Scientist: What is the target?

Colleague: A bacterial polyhydroxyalkanoic acid system protein, or possibly one domain of it. The binder is a nanobody, and the site is a largely hydrophobic patch formed by helices and a neighbouring loop.

Scientist: Here is the target sequence: MATINKTFQTTASAMEMRHYIDTKILPQPALKPLLEKVTWSENTLYINSKLGDGHIILRDNEVEILIELTLFGSMAKKTLESAIDKEFKQLKS

And the starting nanobody: QVQLVESGGGLVQAGDSLRLSCAASGRTFSLLFMGWFRQAPGKERERVASINASGGITDYADSVKGRFTISRDNAKRTLYLQMNTLKPEDTAVYYCAALDRSLRVYWGQGTQVTVSS

Structure prediction before any mutation:
């Protein structure tokens, strides 16, 4: 079973990060066919997709991402890790 | 629809090399990822290697890193797996797989690789 486990430090608050995810990340056309269900609970985003399931936990100054990929989703692991790195590495102050 | 056909399997001795090929036909322009999977008797199918549409991003299972190389030739619609330094634990049926933009999964019928000690 393939797992993506990433933690990023940021100067952004949890509220700022939630706004960023809702307005800049989730609307991306490339993500539409991948996501079956996306649900916020407080500052945790739960993600369900055909490639795997996971969550993003937002804290002030920290983003934690955990995704458990399906066997088929494992084909996309490195591509997804690179995309996550690009999106969240750039969120320093 | 996409059809995948593997070839190149066989019986070899430990330390030998083999090259697997997977010919893809049909609507192959919609494929986002391709990969090699394997299944040994009594075990679950596992990912061996994967490659994205352009060929620029590859990934490997830890057990094959440094020994196996995945590649693709998009003009020939063919996926390859170069397997060097084969070990008895590499014995399995090897499957080609593809994932399209609609997240449909396509499998080949498999090719047997047997590595004797």
């Amino acid at each position: 079973m393939a797992t993506i486990n990433k933690t990023f430090q940021t100067t952004a608050s949890a509220m700022e990060m939630r706004h960023y995810i809702d307005t800049k990340i989730l609307p991306q056309p490339a993500l539409k066919p991948l996501l079956e269900k996306v649900t916020w609970s407080e500052n945790t985003l739960y993600i369900n997709s055909k490639l795997g399931d996971g969550h993003i936990i937002l804290r002030d100054n920290e983003v934690e991402i955990l995704i458990e990929l399906t066997l088929f989703g494992s084909m996309a692991k490195k591509t997804l890790e690179s995309a996550i790195d690009k999106e969240f590495k750039q969120l320093k102050s | 629809q996409v059809q995948l056909v593997e070839s190149g399997g066989g019986l070899v001795q430990a330390g030998d090399s083999l090259r697997l090929s997977c010919a893809a036909s049909g609507r192959t322009f919609s494929l986002l990822f391709m990969g090699w999977f394997r299944q040994a008797p009594g075990k679950e199918r596992e990912r061996v290697a994967s490659i994205n549409a352009s060929g620029g991003i590859t990934d490997y299972a830890d057990s094959v890193k440094g020994r196996f190389t995945i590649s693709r030739d998009n003009a020939k619609r063919t996926l390859y797996l170069q397997m060097n330094t084969l070990k008895p634990e590499d014995t399995a049926v090897y499957y080609c797989a593809a994932l399209d933009r609609s997240l449909r999964v396509y499998w080949g019928q498999g090719t047997q690789v047997t590595v004797s000690s």

Colleague: Numbering runs sequentially along each chain, without an antibody scheme. Every structure here is predicted and every binding outcome is inferred from those structures, with nothing measured.

Scientist: What do Phe33Gly and Asp59Glu do to the nanobody?

Colleague: Predicted binding is sharply reduced. Phe33 in CDR1 originally rests against the target's Met75, Ala76 and Thr79, and Asp59 in CDR2 against its Lys78. The mutant has no reliable docked position. Removing the ring plausibly leaves a hole, though either swap could contribute.

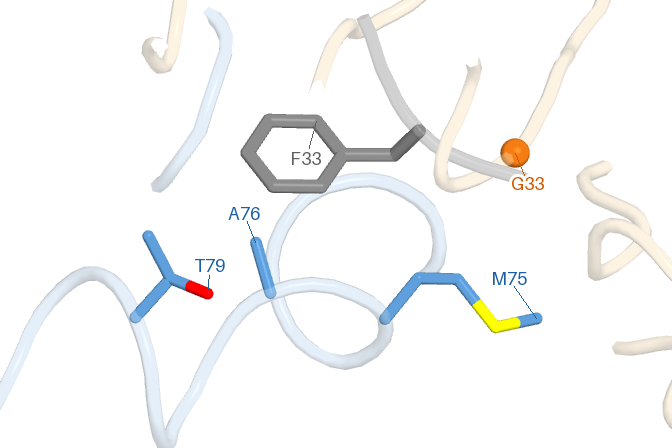
Phe33Gly beside target Met75, Ala76 and Thr79, with the old side chain gray, the new orange and target residues blue. Dashes in these pictures mark polar contacts in a single prediction; the discussion ignores those that don't recur across predictions.

Scientist: And Val105Pro with Tyr106Asn, in CDR3?

Colleague: This ranks better and becomes the running best. Proline keeps valine's contact with target Phe72, and neither residue at 106 engages the target steadily. The binder's Leu99 now reaches Phe72 too. Proline's restricted backbone may help shape the loop, but the swaps aren't separated.

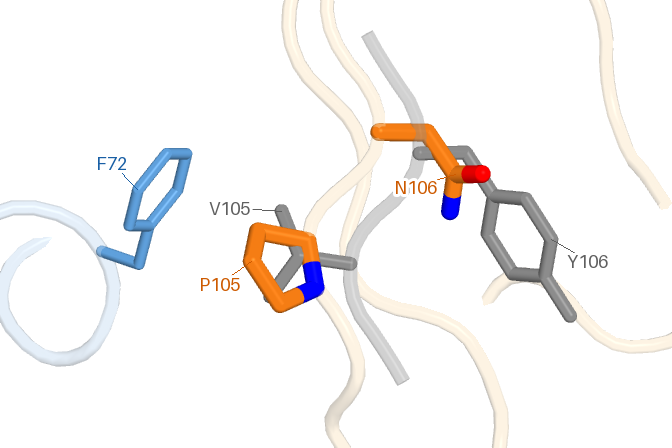
Val105Pro and Tyr106Asn with target Phe72.

Scientist: What about Thr58Gly with Leu103Pro?

Colleague: Predicted affinity falls steeply. Thr58 in CDR2 only grazes target Lys78, whereas Leu103 in CDR3 nestles against target Leu34, Lys50 and Leu51. No dependable complex emerges afterwards. Proline may shorten that hydrophobic reach and distort the loop, while glycine may loosen CDR2.

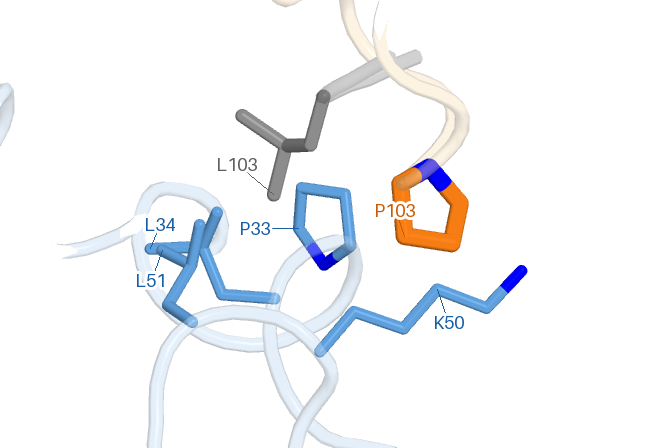
Leu103Pro with target Pro33, Leu34, Lys50 and Leu51.

Scientist: How does Ser102Arg fare in CDR3?

Colleague: Predicted binding is essentially unchanged. Serine just brushes target Lys50, and arginine does no more despite its length and charge.

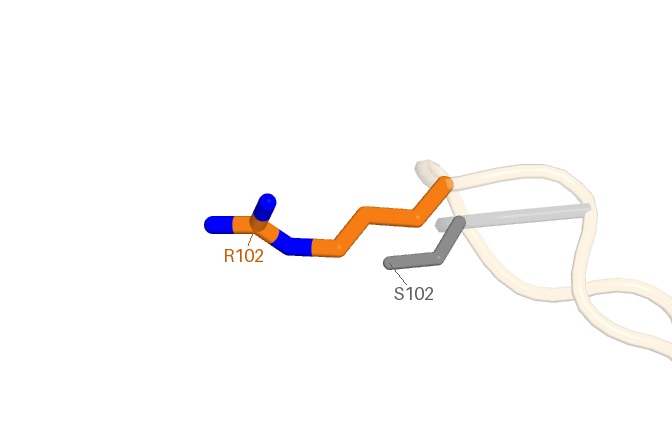
Ser102Arg, with no target residue near enough to draw.

Scientist: And Ser102Tyr?

Colleague: It ranks about the same. The ring also only skims target Lys50, so bulk alone seems to offer little here. Serine stays.

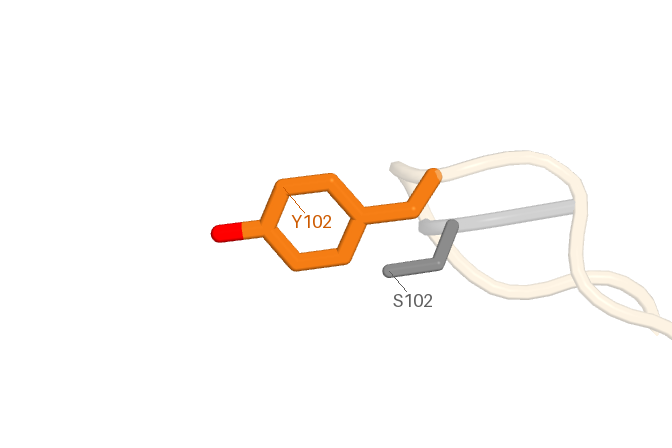
Ser102Tyr, with no target residue within drawing range.

Scientist: What happens with Ser102Met and Leu103Tyr together?

Colleague: Predicted binding is improved, and both enter the running best. Methionine trades serine's glancing contact with target Lys50 for packing against target Pro33. Tyrosine retains leucine's partners, Leu34, Lys50 and Leu51, and adds Pro33. Proline's nonpolar ring suits both side chains, so wider coverage could explain the gain, though neither swap can claim it alone.

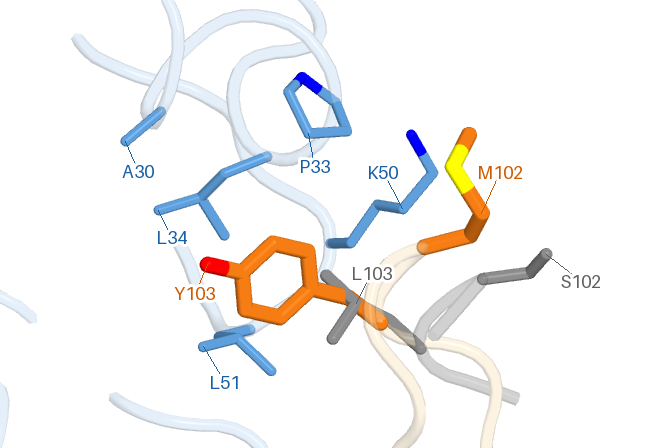
Leu103Tyr and Ser102Met with target Ala30, Pro33, Leu34, Lys50 and Leu51.

Scientist: What about Gly35Ile with Asp59Ser?

Colleague: That ranks far worse. Gly35 in CDR1 sits at the edge of target Met75, with Asp59 against target Lys78. The mutant docks differently: Ile35 meets target Tyr46, and Ser59 hydrogen-bonds to target Glu64. Isoleucine may crowd the original fit, and serine gives up a charge that complements lysine.

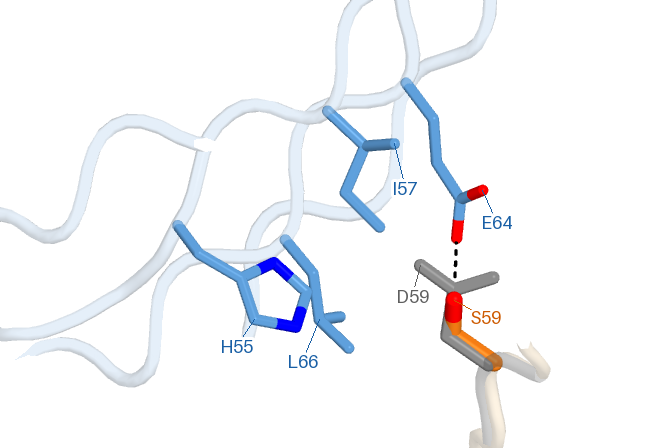
Asp59Ser, with the old binder laid onto the new pose, beside target His55, Ile57, Glu64 and Leu66.

Scientist: And Thr58Glu?

Colleague: The predicted effect is neutral, so threonine remains. In this comparison both residues hydrogen-bond to target Lys78 through their own backbone, which needs no particular side chain.

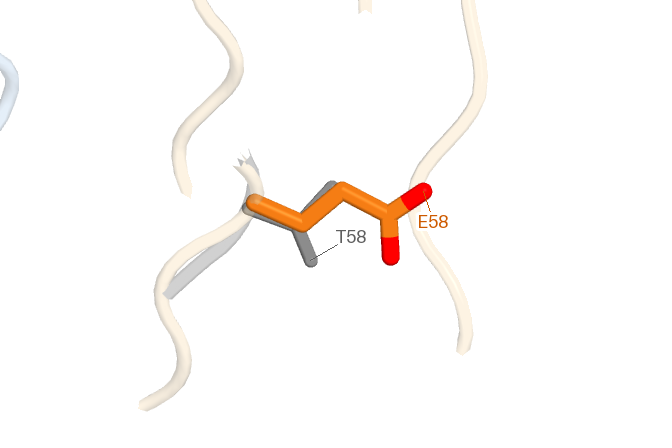
Thr58Glu, with no target residue close enough to show.

Scientist: What does Phe33Ile do?

Colleague: Predicted affinity rises, making this the running best. Isoleucine covers the same target residues as the ring: Met75, Ala76 and Thr79. Elsewhere, the binder's Tyr103 gains a hydrogen bond to the backbone of target Ala30, while its Ala97 loses touch with target Phe72. The smaller hydrophobic side chain may let the nanobody settle differently.

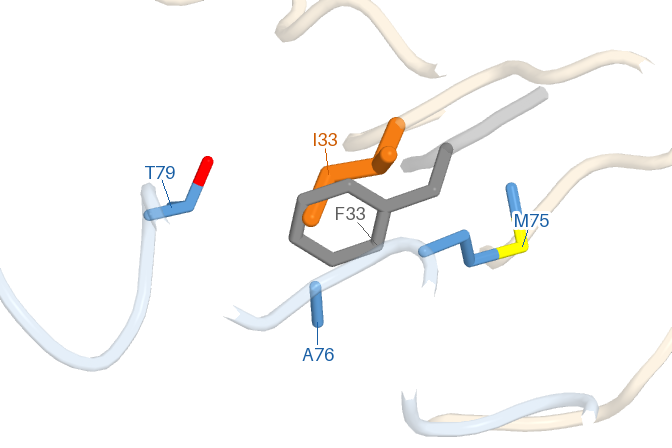
Phe33Ile against target Met75, Ala76 and Thr79.

Scientist: And Ala97Leu with Tyr103Phe, both in CDR3?

Colleague: The predicted effect is strongly negative. Leu97 keeps alanine's contact with target Met75 and adds Phe72, but the binder's Leu99 loses Phe72. Phe103 preserves tyrosine's packing but, lacking the hydroxyl, drops the bond to target Ala30. Crowding at 97, the missing bond or both could be responsible.

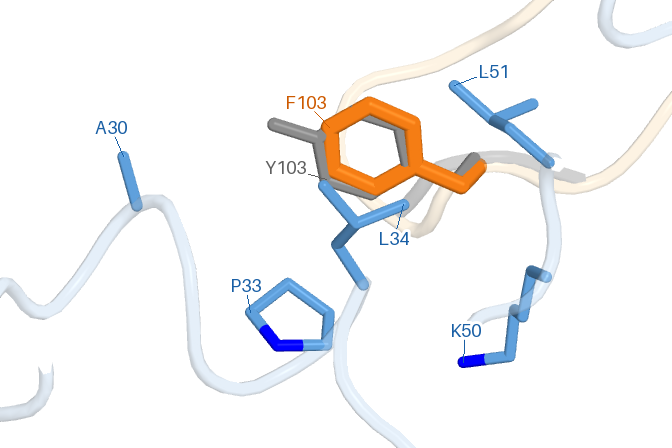
Tyr103Phe with target Ala30, Pro33, Leu34, Lys50 and Leu51.

Scientist: How about Thr58Gln?

Colleague: Predicted binding is about level, and the running best stands. Threonine makes only slight contact with target Lys78 here, while glutamine's backbone hydrogen-bonds to it. As with glutamate, the side chain seems to matter little.

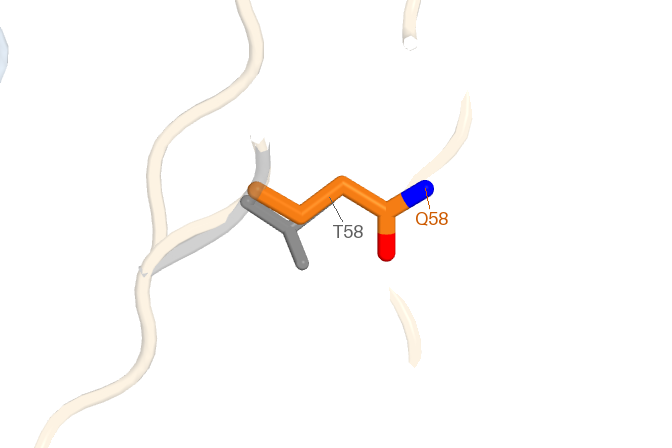
Thr58Gln, with no target residue near enough to appear.

Scientist: What comes of Gly35Lys with Pro105Gly?

Colleague: Predicted affinity drops heavily. Beforehand, Gly35 grazes target Met75 and Pro105 leans on target Phe72; afterwards the complex can't be placed with confidence. Lysine may force a long, charged side chain into a tight, greasy spot, while glycine removes proline's packing and stiffness.

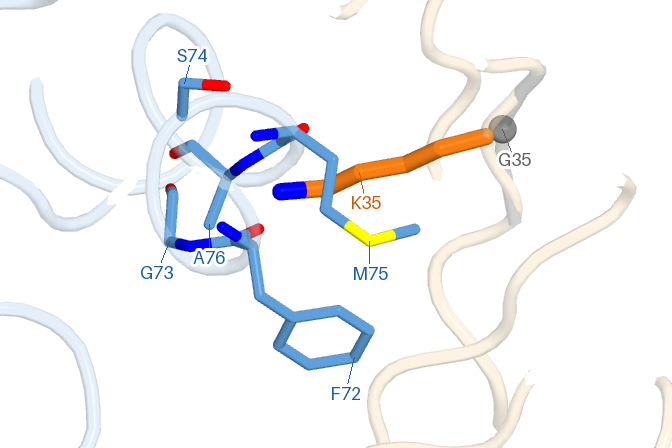
Gly35Lys, laid onto the earlier design's pose, with target Phe72, Gly73, Ser74, Met75 and Ala76.

Scientist: And Pro105Tyr with Asn106Phe?

Colleague: The mutant ranks worse. Tyr105 still meets target Phe72 and adds a hydrogen bond to the backbone of target Gly73. However, Phe106 loses asparagine's faint contact with Phe72, and the binder's Leu99 comes off that ring too. The new bond may not make up for a rearranged loop.

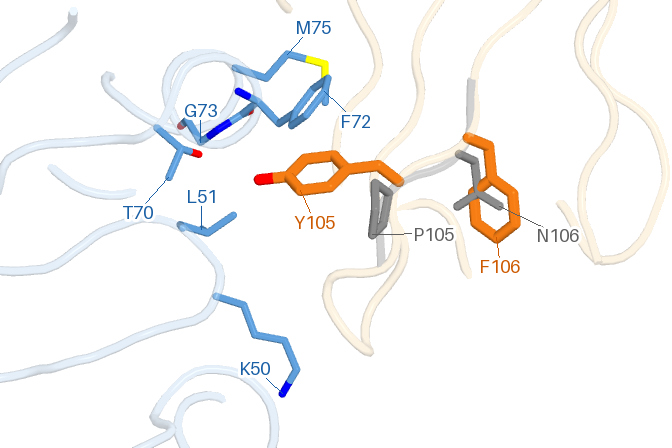
Pro105Tyr and Asn106Phe with target Lys50, Leu51, Thr70, Phe72, Gly73 and Met75.

Scientist: What about Gly35Met with Asn106Met?

Colleague: Predicted binding is greatly reduced. The original residues only brush target Met75 and Phe72, respectively, yet the mutant finds no convincing pose. Isoleucine, lysine and methionine at 35 all accompany large losses, suggesting a lack of room, although each comes with a second swap.

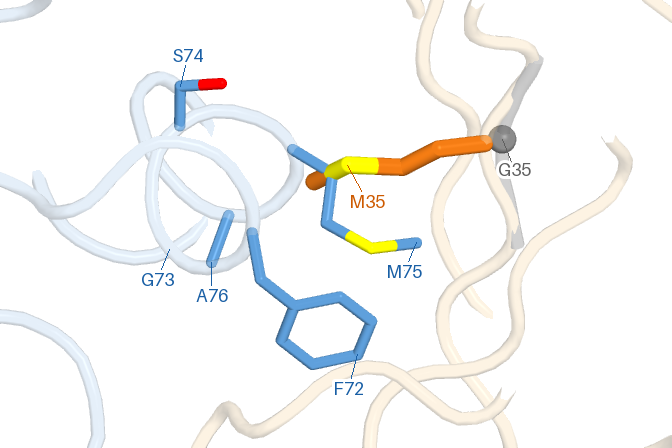
Gly35Met, overlaid on the earlier design's pose, with target Phe72, Gly73, Ser74, Met75 and Ala76.

Scientist: How do Tyr103Arg and Pro105Phe fare?

Colleague: They rank much worse. Arg103 hydrogen-bonds to the target backbone at Pro33 instead of Ala30, and keeps packing against Pro33, Leu34 and Lys50 but loses Leu51. It also puts positive charge near Lys50, which is probably repulsive. Phe105 retains proline's contact with target Phe72, while the binder's Met102 leaves target Pro33. Either swap may contribute.

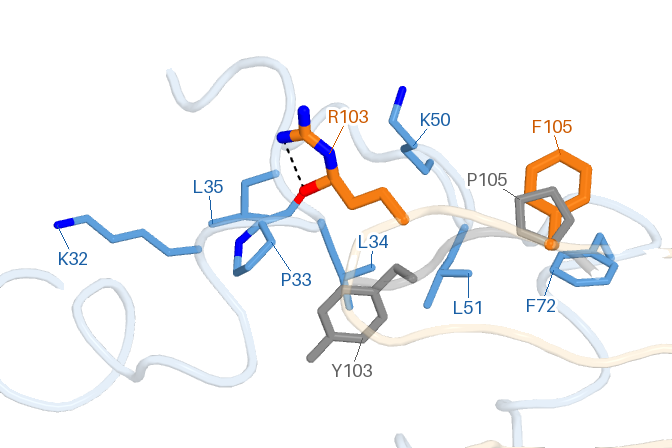
Tyr103Arg and Pro105Phe with target Lys32, Pro33, Leu34, Leu35, Lys50, Leu51 and Phe72.

Scientist: And the nanobody's Ile33Val with Ser50Asp?

Colleague: Predicted binding is roughly unchanged, so neither is kept. Valine holds target Met75 but loses Ala76 and Thr79. Asp50 in CDR2 still lies against Met75, without serine's hydrogen bond to its backbone. The contacts don't explain why these losses cost so little.

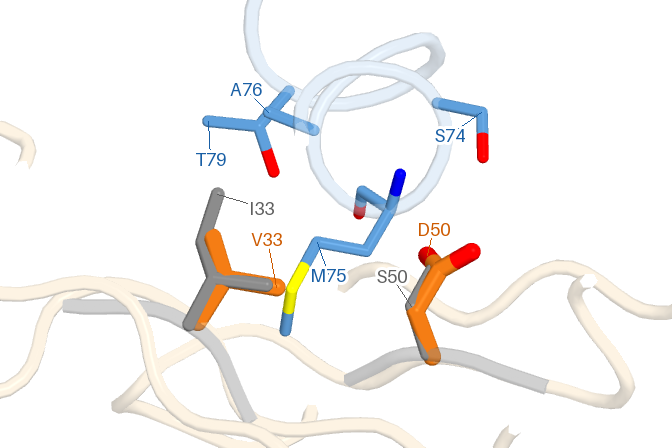
Ile33Val and Ser50Asp with target Ser74, Met75, Ala76 and Thr79.

Scientist: Which design is best overall?

Colleague: The one carrying Phe33Ile, Ser102Met, Leu103Tyr, Val105Pro and Tyr106Asn. It ranks far better than the start, with a confidently predicted interface. Its sequence is: QVQLVESGGGLVQAGDSLRLSCAASGRTFSLLIMGWFRQAPGKERERVASINASGGITDYADSVKGRFTISRDNAKRTLYLQMNTLKPEDTAVYYCAALDRMYRPNWGQGTQVTVSS

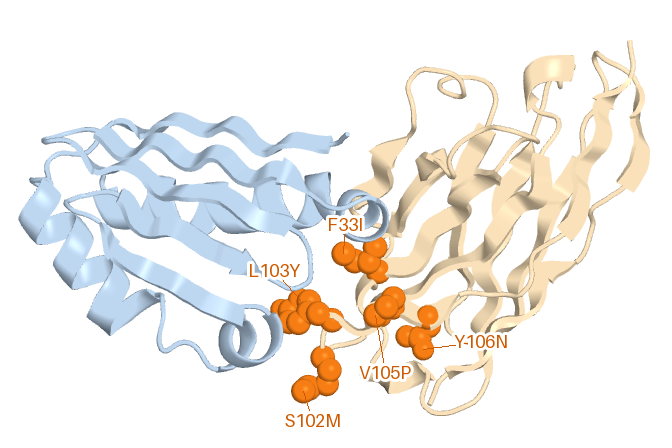
The whole final complex, with the target pale blue, the binder pale orange and side chains differing from the start as orange spheres.

Scientist: So what does this target want from a binder?

Colleague: The predictions favor snug, mostly nonpolar cover in three places. Target Met75 is surrounded by the binder's Ile33, Phe37, Ser50 and Ala97, with isoleucine preferred over phenylalanine at 33. Target Phe72 is held by the binder's Leu99, Pro105 and Trp107. The patch from target Pro33 and Leu34 to Lys50 and Leu51 suits a tyrosine at 103, whose hydroxyl can reach the backbone of target Ala30, with Met102 alongside.

Around these, the binder's framework Arg45 and Arg47 meet target Leu71 and Ser74, and its Ile57 and Asp59 meet target Lys78. Binder position 58 tolerates several polar side chains.

The predictions also favor keeping binder positions 35 and 97 small, and avoiding glycine at 33, proline or positive charge at 103, and glycine or aromatic rings at 105. Those cautions all come from paired swaps, so the blame on any single residue remains an inference.